Tuning a minibinder against a BolA-like protein

The target is a putative BolA-like protein from the bacterial family Vibrionaceae. The site in question spans a helical face, the neighboring loops and a strand, with a mix of hydrophobic, polar and charged side chains.

Target sequence: MDSVEVKNILDQALSIEELHVKGEGSHYEVIAIDASFEGMNRVKKQQLIYAPLMEYIQRNDIHAVSIKAYTPEEWERDKKLMSL

The starting design is a 94-residue helical minibinder: GLEEVLEFAKLYRQVLEAMKAGGQLSEEDKRQLENVNQLIYYLEKIRDYGVEEELSELFDKIVEAEDPGEYIDKNIEEIREEVKKYLEEVEASQ

The predicted pose of the binder on its target:
Amino acid sequence: MDSVEVKNILDQALSIEELHVKGEGSHYEVIAIDASFEGMNRVKKQQLIYAPLMEYIQRNDIHAVSIKAYTPEEWERDKKLMSL
Amino acid sequence: GLEEVLEFAKLYRQVLEAMKAGGQLSEEDKRQLENVNQLIYYLEKIRDYGVEEELSELFDKIVEAEDPGEYIDKNIEEIREEVKKYLEEVEASQ
């Protein structure tokens, strides 16, 4: 499954302001930026992003996902340091 | 802290259980599921005893990782064994 397909799945399932997905084979890095993450528990953010992907993990289309979640304020501060 | 490690370990288990439900669990993934189930059991017992502070350096390493679930996956056998040995020491002193 390519990273564009993963991004589309997340876009259709979630209302995330900005989403970047990079992948090699069945391993993916997801960077999600949304104001709703303010005050949200770190595990909860990952659970939110994993939820729409679970059926594809069950199908063995996705094996490993690295998830980084930011508020827009955190992203503006850190985006120069990110590999997109 | 111990509660954050438990939360990430339970999320990791949930991912492995999704793979199992789809019939996609490799032999390595089966071992990882067994390891994480044991780790969660040991951590919950340590919490029940109230003696988690001794493991705070280990917990900090896990929580401070960029992706704690990935860190747990890659190091699960060492993490489980360290926690198990500590739990055994605690129970031996009861």

Every binding label here rests on a computed assessment of a predicted structure, and nothing is measured. Each design makes one or two substitutions in the parent, meaning the best binder so far.

Binder Phe8, in helix 1, rests against the target's Arg42 and Val43. How would you describe the impact of Phe8 to Trp on binding?

Prediction: Negative, most likely. The design has no reliable bound position, so its new contacts are unknown. The larger double ring may need more room than this spot offers.

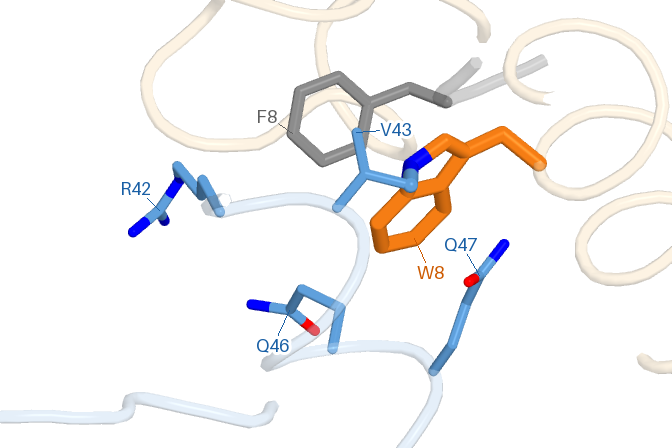
Phe8 to Trp near target Arg42, Val43, Gln46 and Gln47, with the old side chain gray, the new one orange and the target's residues blue. The close-ups each come from a single predicted structure, whose polar contacts are dashed; the text goes by what most predictions agree on, which may be fewer bonds.

How would Phe8 to Tyr, at the same spot against the target's Arg42 and Val43, change the interaction?

Prediction: It would weaken it. Again the binder cannot be placed with confidence. Tyrosine adds only a hydroxyl, so both results suggest that extra bulk is unwelcome here.

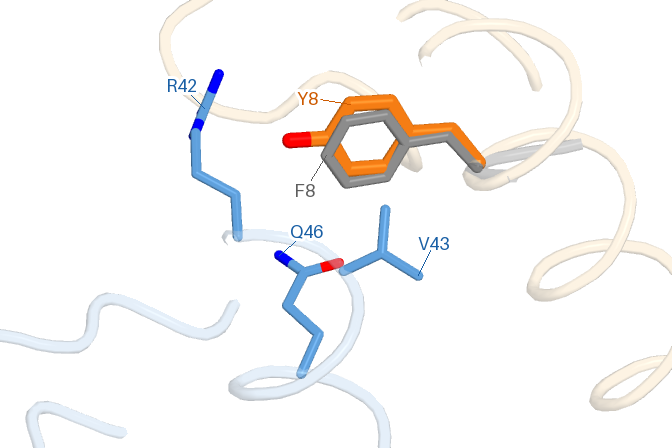
Phe8 to Tyr, laid onto the parent's pose, beside target Arg42, Val43 and Gln46.

Binder Asp29, in helix 2, grazes the target's His63, while Glu66, in a binder loop, forms a salt bridge with the target's Lys68. Does binding survive Asp29 to Thr and Glu66 to Tyr intact?

Prediction: Yes, intact, though without a gain the parent stays. Thr29 makes no steady contact. Tyr66 lies against the target's Lys68 and Tyr70 and hydrogen-bonds to the latter, which may offset the lost salt bridge.

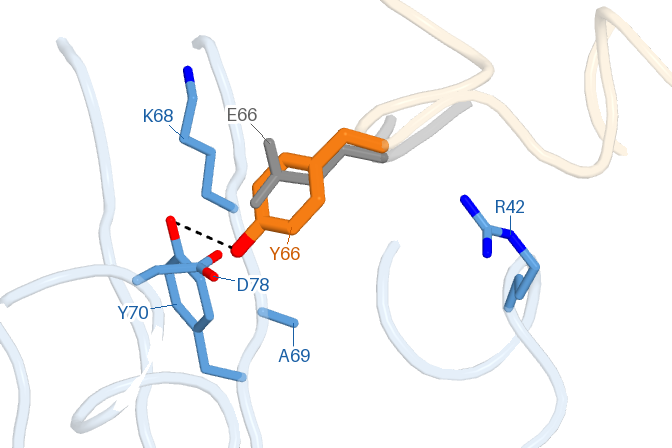
Glu66 to Tyr, with the parent laid onto the new pose, near target Lys68, Tyr70 and Asp78.

Binder Asp67, in the same loop, lightly touches the target's Gln46, Val65, Ser66 and Ile67. Could Asp67 to Ala cost the binder some of its grip?

Prediction: No, the grip stays as before. Ala67 brushes the target's Ser66, Ile67 and Lys68. In this parent, the carboxylate seems to contribute little.

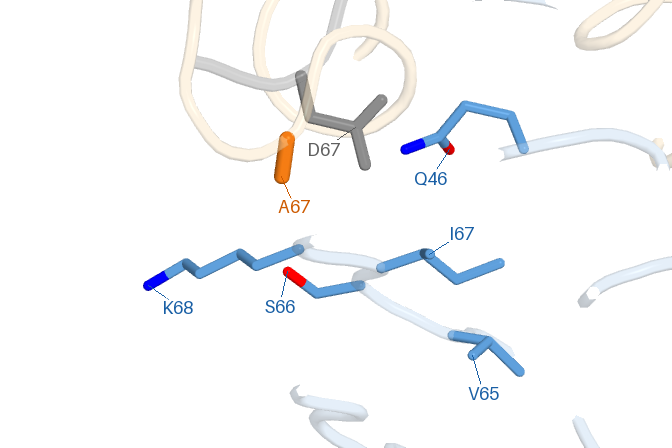
Asp67 to Ala beside target Gln46 and Val65 through Lys68.

Binder Gln14, in helix 1, just reaches the target's Met54. Does Gln14 to Tyr make a better binder, a worse binder or an equivalent one?

Prediction: A worse binder. No dependable bound arrangement emerges. A rigid ring may fit less easily than flexible glutamine, but the faint original contact explains little.

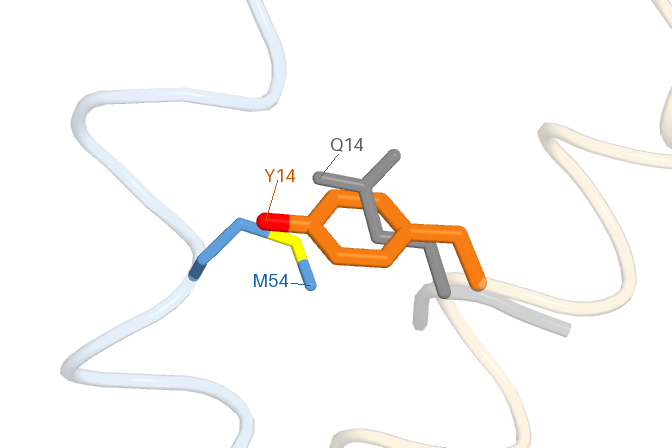
Gln14 to Tyr beside target Met54.

Binder Gln24, in the loop after helix 1, touches the target's Asn60 and hydrogen-bonds to it. What is the impact of Gln24 to Leu on binding?

Prediction: Negative, most likely. The binder's placement becomes uncertain. Leucine's side chain cannot form hydrogen bonds, so it probably makes a poor partner for this polar target loop.

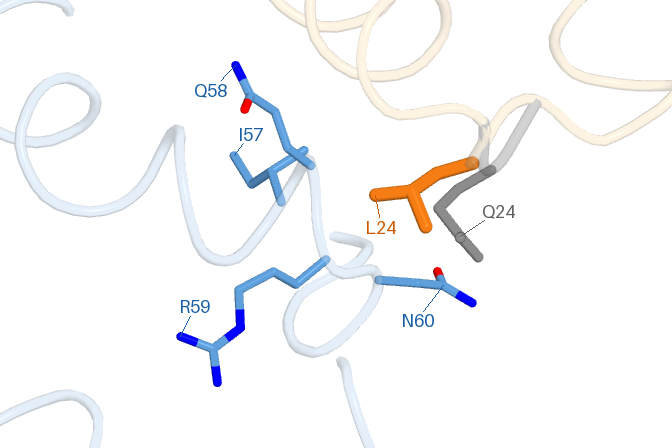
Gln24 to Leu, laid onto the parent's pose, near target Ile57, Gln58, Arg59 and Asn60.

Binder Ala18, in helix 1, makes glancing contact with the target's Met54, Ile57 and Gln58. How would Ala18 to Ile change the interaction?

Prediction: It would weaken it. There is no trustworthy pose to inspect. Isoleucine branches right next to the backbone, which may crowd the place where the binder and target helices meet.

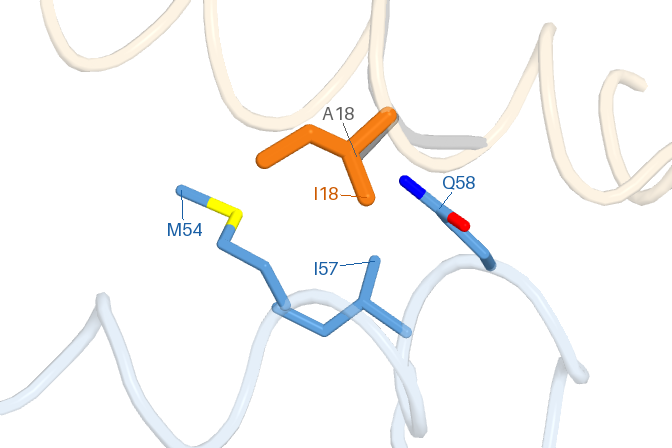
Ala18 to Ile, laid onto the parent's pose, near target Met54, Ile57 and Gln58.

Next door, binder Met19 leans on the target's Ile57 and His63. Does binding survive Met19 to Lys intact?

Prediction: Yes, and it improves, making this design the new parent. Lys19 contacts the target's His63 and hydrogen-bonds to its backbone, while binder Val15 gains contact with the target's Met54. The benefit could come from the new bond or from a small shift in how the helix sits.

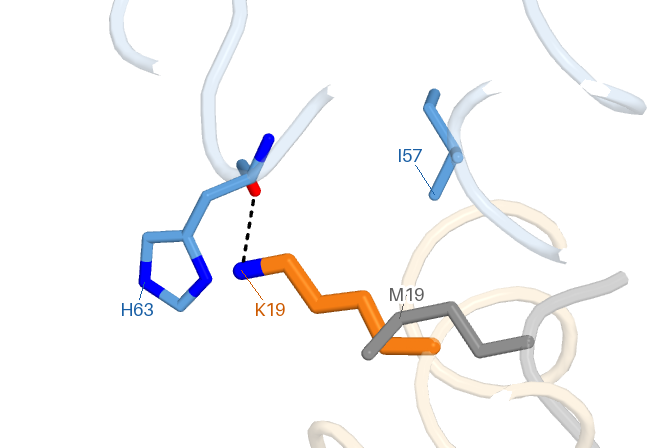
Met19 to Lys beside target Ile57 and His63.

Binder Val15, in helix 1, now sits against the target's Tyr50 and Met54. Could Val15 to Asn cost the binder some of its grip?

Prediction: Yes, the grip loosens sharply. The design finds no convincing position on the target. Asparagine is close to valine in size, so the likely problem is a polar amide pressed against a hydrophobic patch.

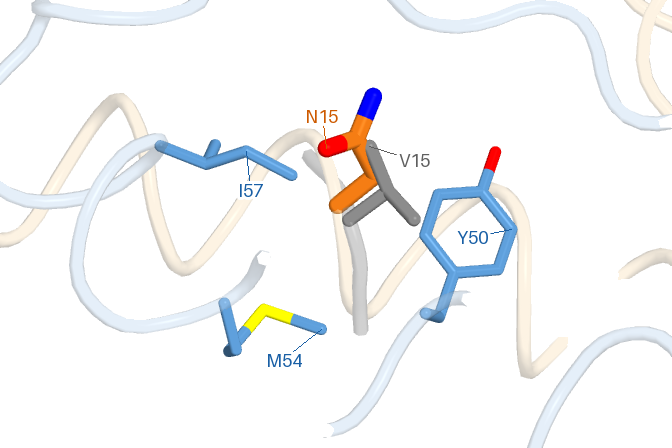
Val15 to Asn among target Tyr50, Met54 and Ile57.

Binder Val63, in helix 3, hydrogen-bonds through its backbone to the target's Arg42. Is the binder better, worse or equivalent with Val63 to Ile?

Prediction: Equivalent. Ile63 keeps the backbone bond and adds packing against that arginine, while binder Glu66 loses a hydrogen bond it makes to the target's Tyr70 in the parent. These small changes may cancel.

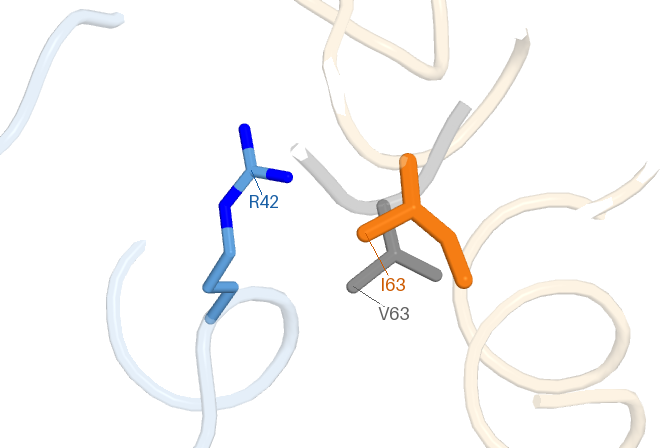
Val63 to Ile beside target Arg42.

Binder Gly69, in helix 4, scarcely meets the target's Gln46. How would you describe the impact of Gly69 to Val?

Prediction: Positive, most likely, and this design becomes the parent. Val69 nestles against the target's Gln46 and Tyr50, although binder Lys19 stops packing against the target's His63. Valine probably fills space that glycine leaves empty beside the aromatic ring.

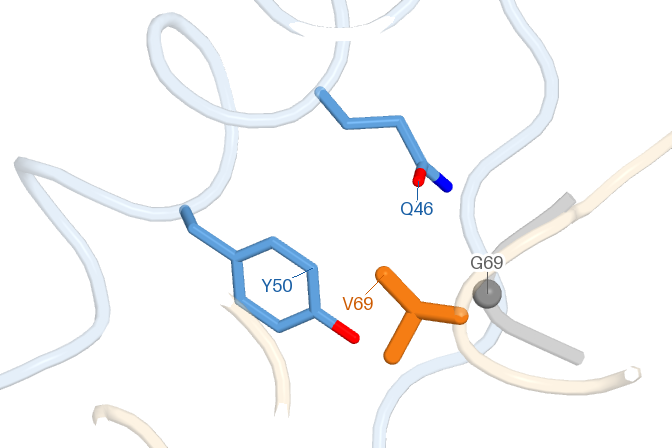
Gly69 to Val beside target Gln46 and Tyr50.

In this parent, binder Lys19 lies along the target's Ile57 and hydrogen-bonds to the backbone of its His63. How would Lys19 to Leu change the interaction?

Prediction: It likely wouldn't change it, so lysine stays. Leu19 packs against both target residues without the hydrogen bond. Binder Ala18 gains contact with target Ile57, and binder Val15 loses contact with target Met54. The bond therefore looks dispensable, perhaps because leucine's packing can stand in for it.

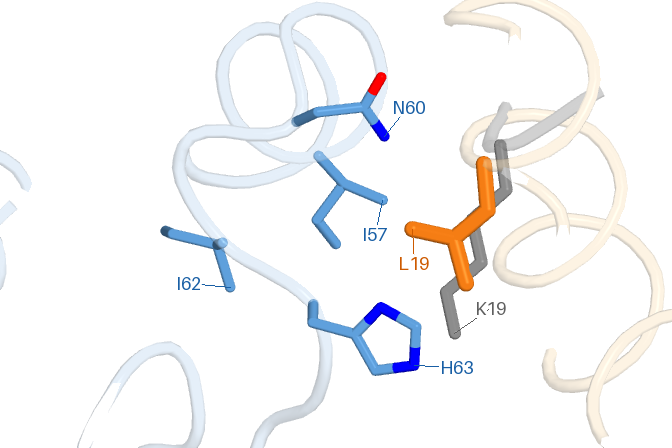
Lys19 to Leu near target Ile57, Asn60, Ile62 and His63.

In helix 1, binder Glu4 skims the target's Val43, and binder Leu11 presses against the target's Gln46, Gln47 and Tyr50. Does binding survive Glu4 to Arg and Leu11 to Val intact?

Prediction: No, it weakens greatly. Arg4 reaches the target's Asn41 and Val43, while Val11 keeps target Gln47 and Tyr50 but loses Gln46. Shortening a central hydrophobic side chain is a plausible cause, though neither substitution is tried alone.

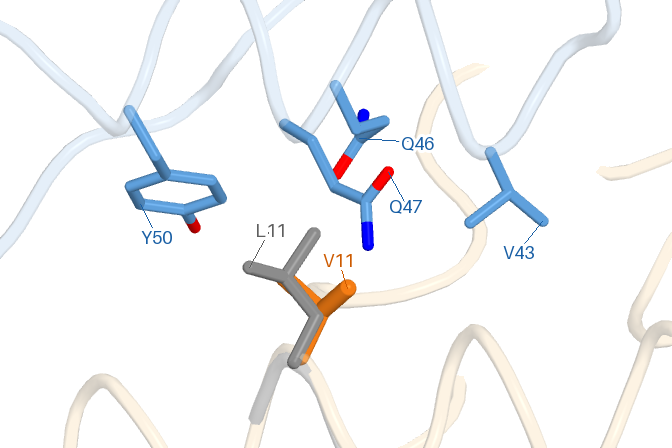
Leu11 to Val among target Val43, Gln46, Gln47 and Tyr50.

Binder Glu7, in helix 1, contacts the target's Val43, and binder Gln24 rests on the target's Asn60. Could Glu7 to Asp with Gln24 to Asn cost the binder some grip?

Prediction: No, the grip tightens, and both substitutions pass into the new parent. Each side chain is one carbon shorter and keeps its contact, and Asn24 adds a hydrogen bond to the backbone of the target's Gln58. That bond may help, but the gain belongs to the pair.

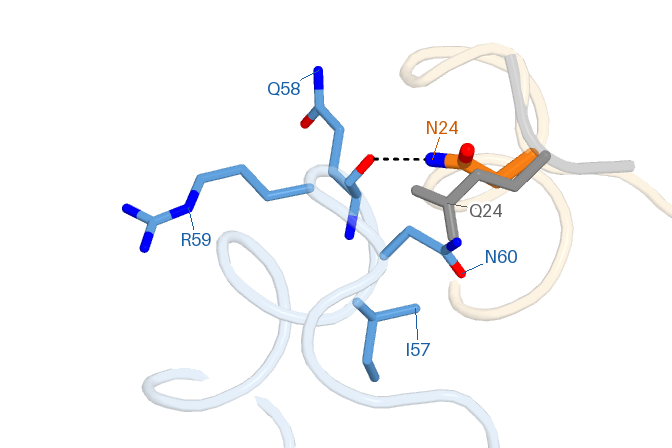
Gln24 to Asn near target Ile57, Gln58, Arg59 and Asn60.

Binder Ala18 still only brushes the target's Met54, Ile57 and Gln58. Does Ala18 to Gln give a better, worse or equivalent binder?

Prediction: Equivalent, so alanine stays. Gln18 settles against the target's Met54. Unlike isoleucine, glutamine is flexible and unbranched near the backbone, which suggests that shape matters more than size here.

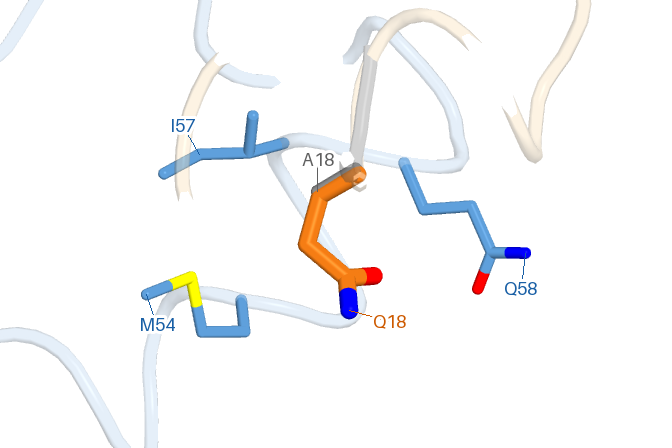
Ala18 to Gln near target Met54, Ile57 and Gln58.

Binder Val69 contacts the target's Gln46 and Tyr50. What is the impact of Val69 to Gly in the current parent?

Prediction: Negative, most likely. Gly69 has no steady contact, and binder Asp67 loses its packing with target Ile67. Binder Pro68 gains contact with target Arg42, and binder Glu66 moves away from the like charge of target Asp78, but these apparently fail to compensate. The result supports a space-filling role for valine.

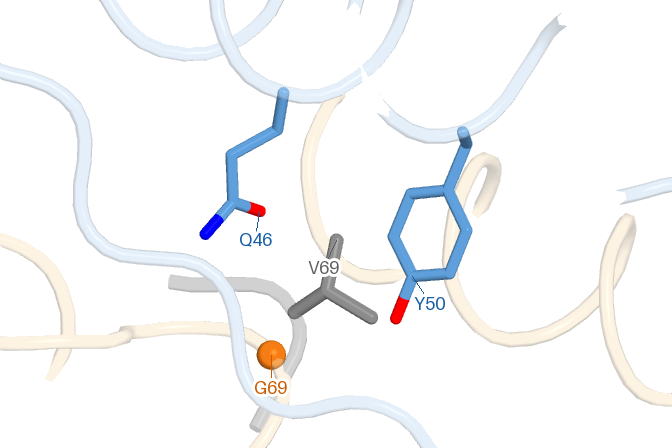
Val69 to Gly beside target Gln46 and Tyr50.

Binder Val15 now touches the target's Tyr50, Met54 and Ile57, while binder Glu64, in helix 3, grazes the target's Arg42. How would Val15 to Glu with Glu64 to Arg change the interaction?

Prediction: It would weaken it severely. Glu15 retains only target Ile57, Arg64 hardly engages target Arg42, and binder Val69 loses target Gln46. A charge on the hydrophobic patch is the likelier cause, given the asparagine result, though placing two arginines near each other could also contribute.

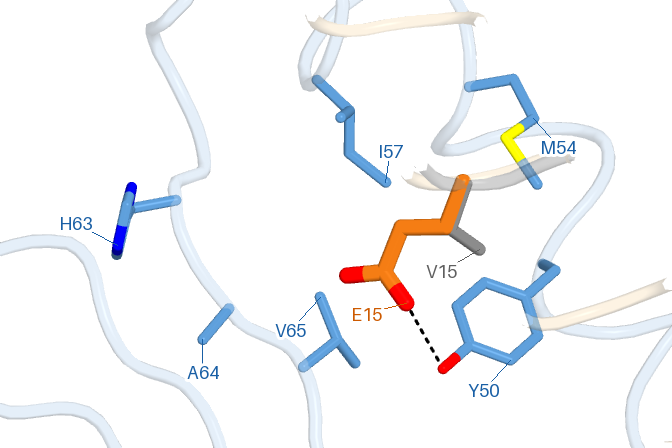
Val15 to Glu near target Tyr50, Met54, Ile57 and His63.

Binder Phe8 now lies against the target's Arg42, Val43 and Gln46. Does binding survive Phe8 to Gly intact?

Prediction: Yes, and it improves greatly, giving a new parent. Gly8 only skims the target's Val43, but binder Glu4, Ala18 and Pro68 gain packing with target Asn41, Gln58 and Arg42, respectively. Binder Asp7 loses target Val43, and binder Val63 loses its backbone bond to target Arg42. The ring may have been propping the surfaces apart, which would also fit the tryptophan and tyrosine results.

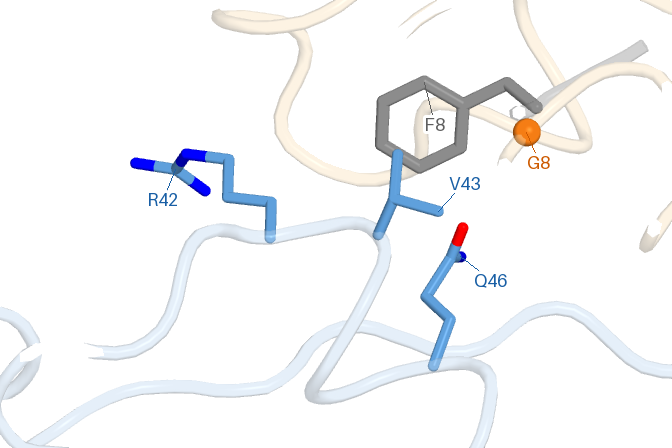
Phe8 to Gly beside target Arg42, Val43 and Gln46.

Binder Glu64 remains at the fringe of the target's Arg42. Could Glu64 to Leu cost the binder some of its grip?

Prediction: No, the grip stays as before, and the parent is kept. Leu64 hydrogen-bonds to that arginine through its backbone, which suggests that the side chain matters little in this exchange.

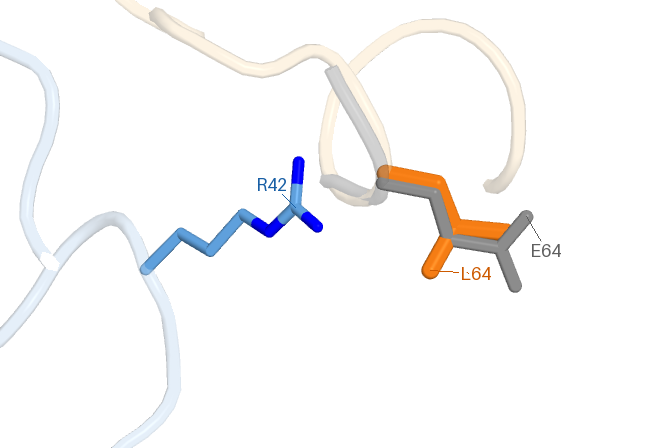
Glu64 to Leu beside target Arg42.

The best design overall carries Glu7 to Asp, Phe8 to Gly, Met19 to Lys, Gln24 to Asn and Gly69 to Val. It has a confidently modelled interface and is predicted to bind far better than the start.

Final sequence: GLEEVLDGAKLYRQVLEAKKAGGNLSEEDKRQLENVNQLIYYLEKIRDYGVEEELSELFDKIVEAEDPVEYIDKNIEEIREEVKKYLEEVEASQ

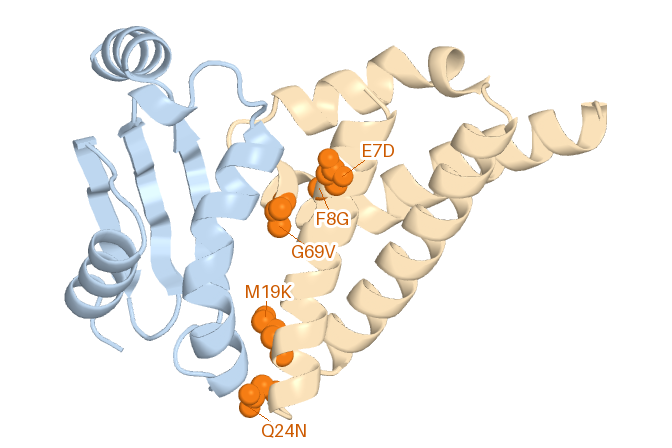
The whole final complex, with the target pale blue, the binder pale orange and the side chains that differ from the start as orange spheres.

The predictions favor a hydrophobic center built from binder Leu11, Val15 and Val69. All three touch the target's Tyr50, and together they also cover its Gln46, Gln47, Met54 and Ile57. Binder position 8 does best as glycine, with binder Pro68 packing against the target's Arg42, Val43 and Gln46.

Around that center, the predictions favor a polar amide at binder position 24, facing the target's Gln58 and Asn60. They accept lysine or leucine at binder position 19, and alanine or glutamine at 18. Binder Glu66 and Asp67 make polar contacts with the target's strand, although both tolerate replacement in the starting design.

On the binder, the predictions argue against aromatic rings at position 8, tyrosine at 14, polar or charged side chains at 15, isoleucine at 18, leucine at 24, glycine at 69, and the pairing of Arg4 with Val11. Overall, they favor filling the space around the target's Tyr50 while leaving room beside its Arg42 and Val43.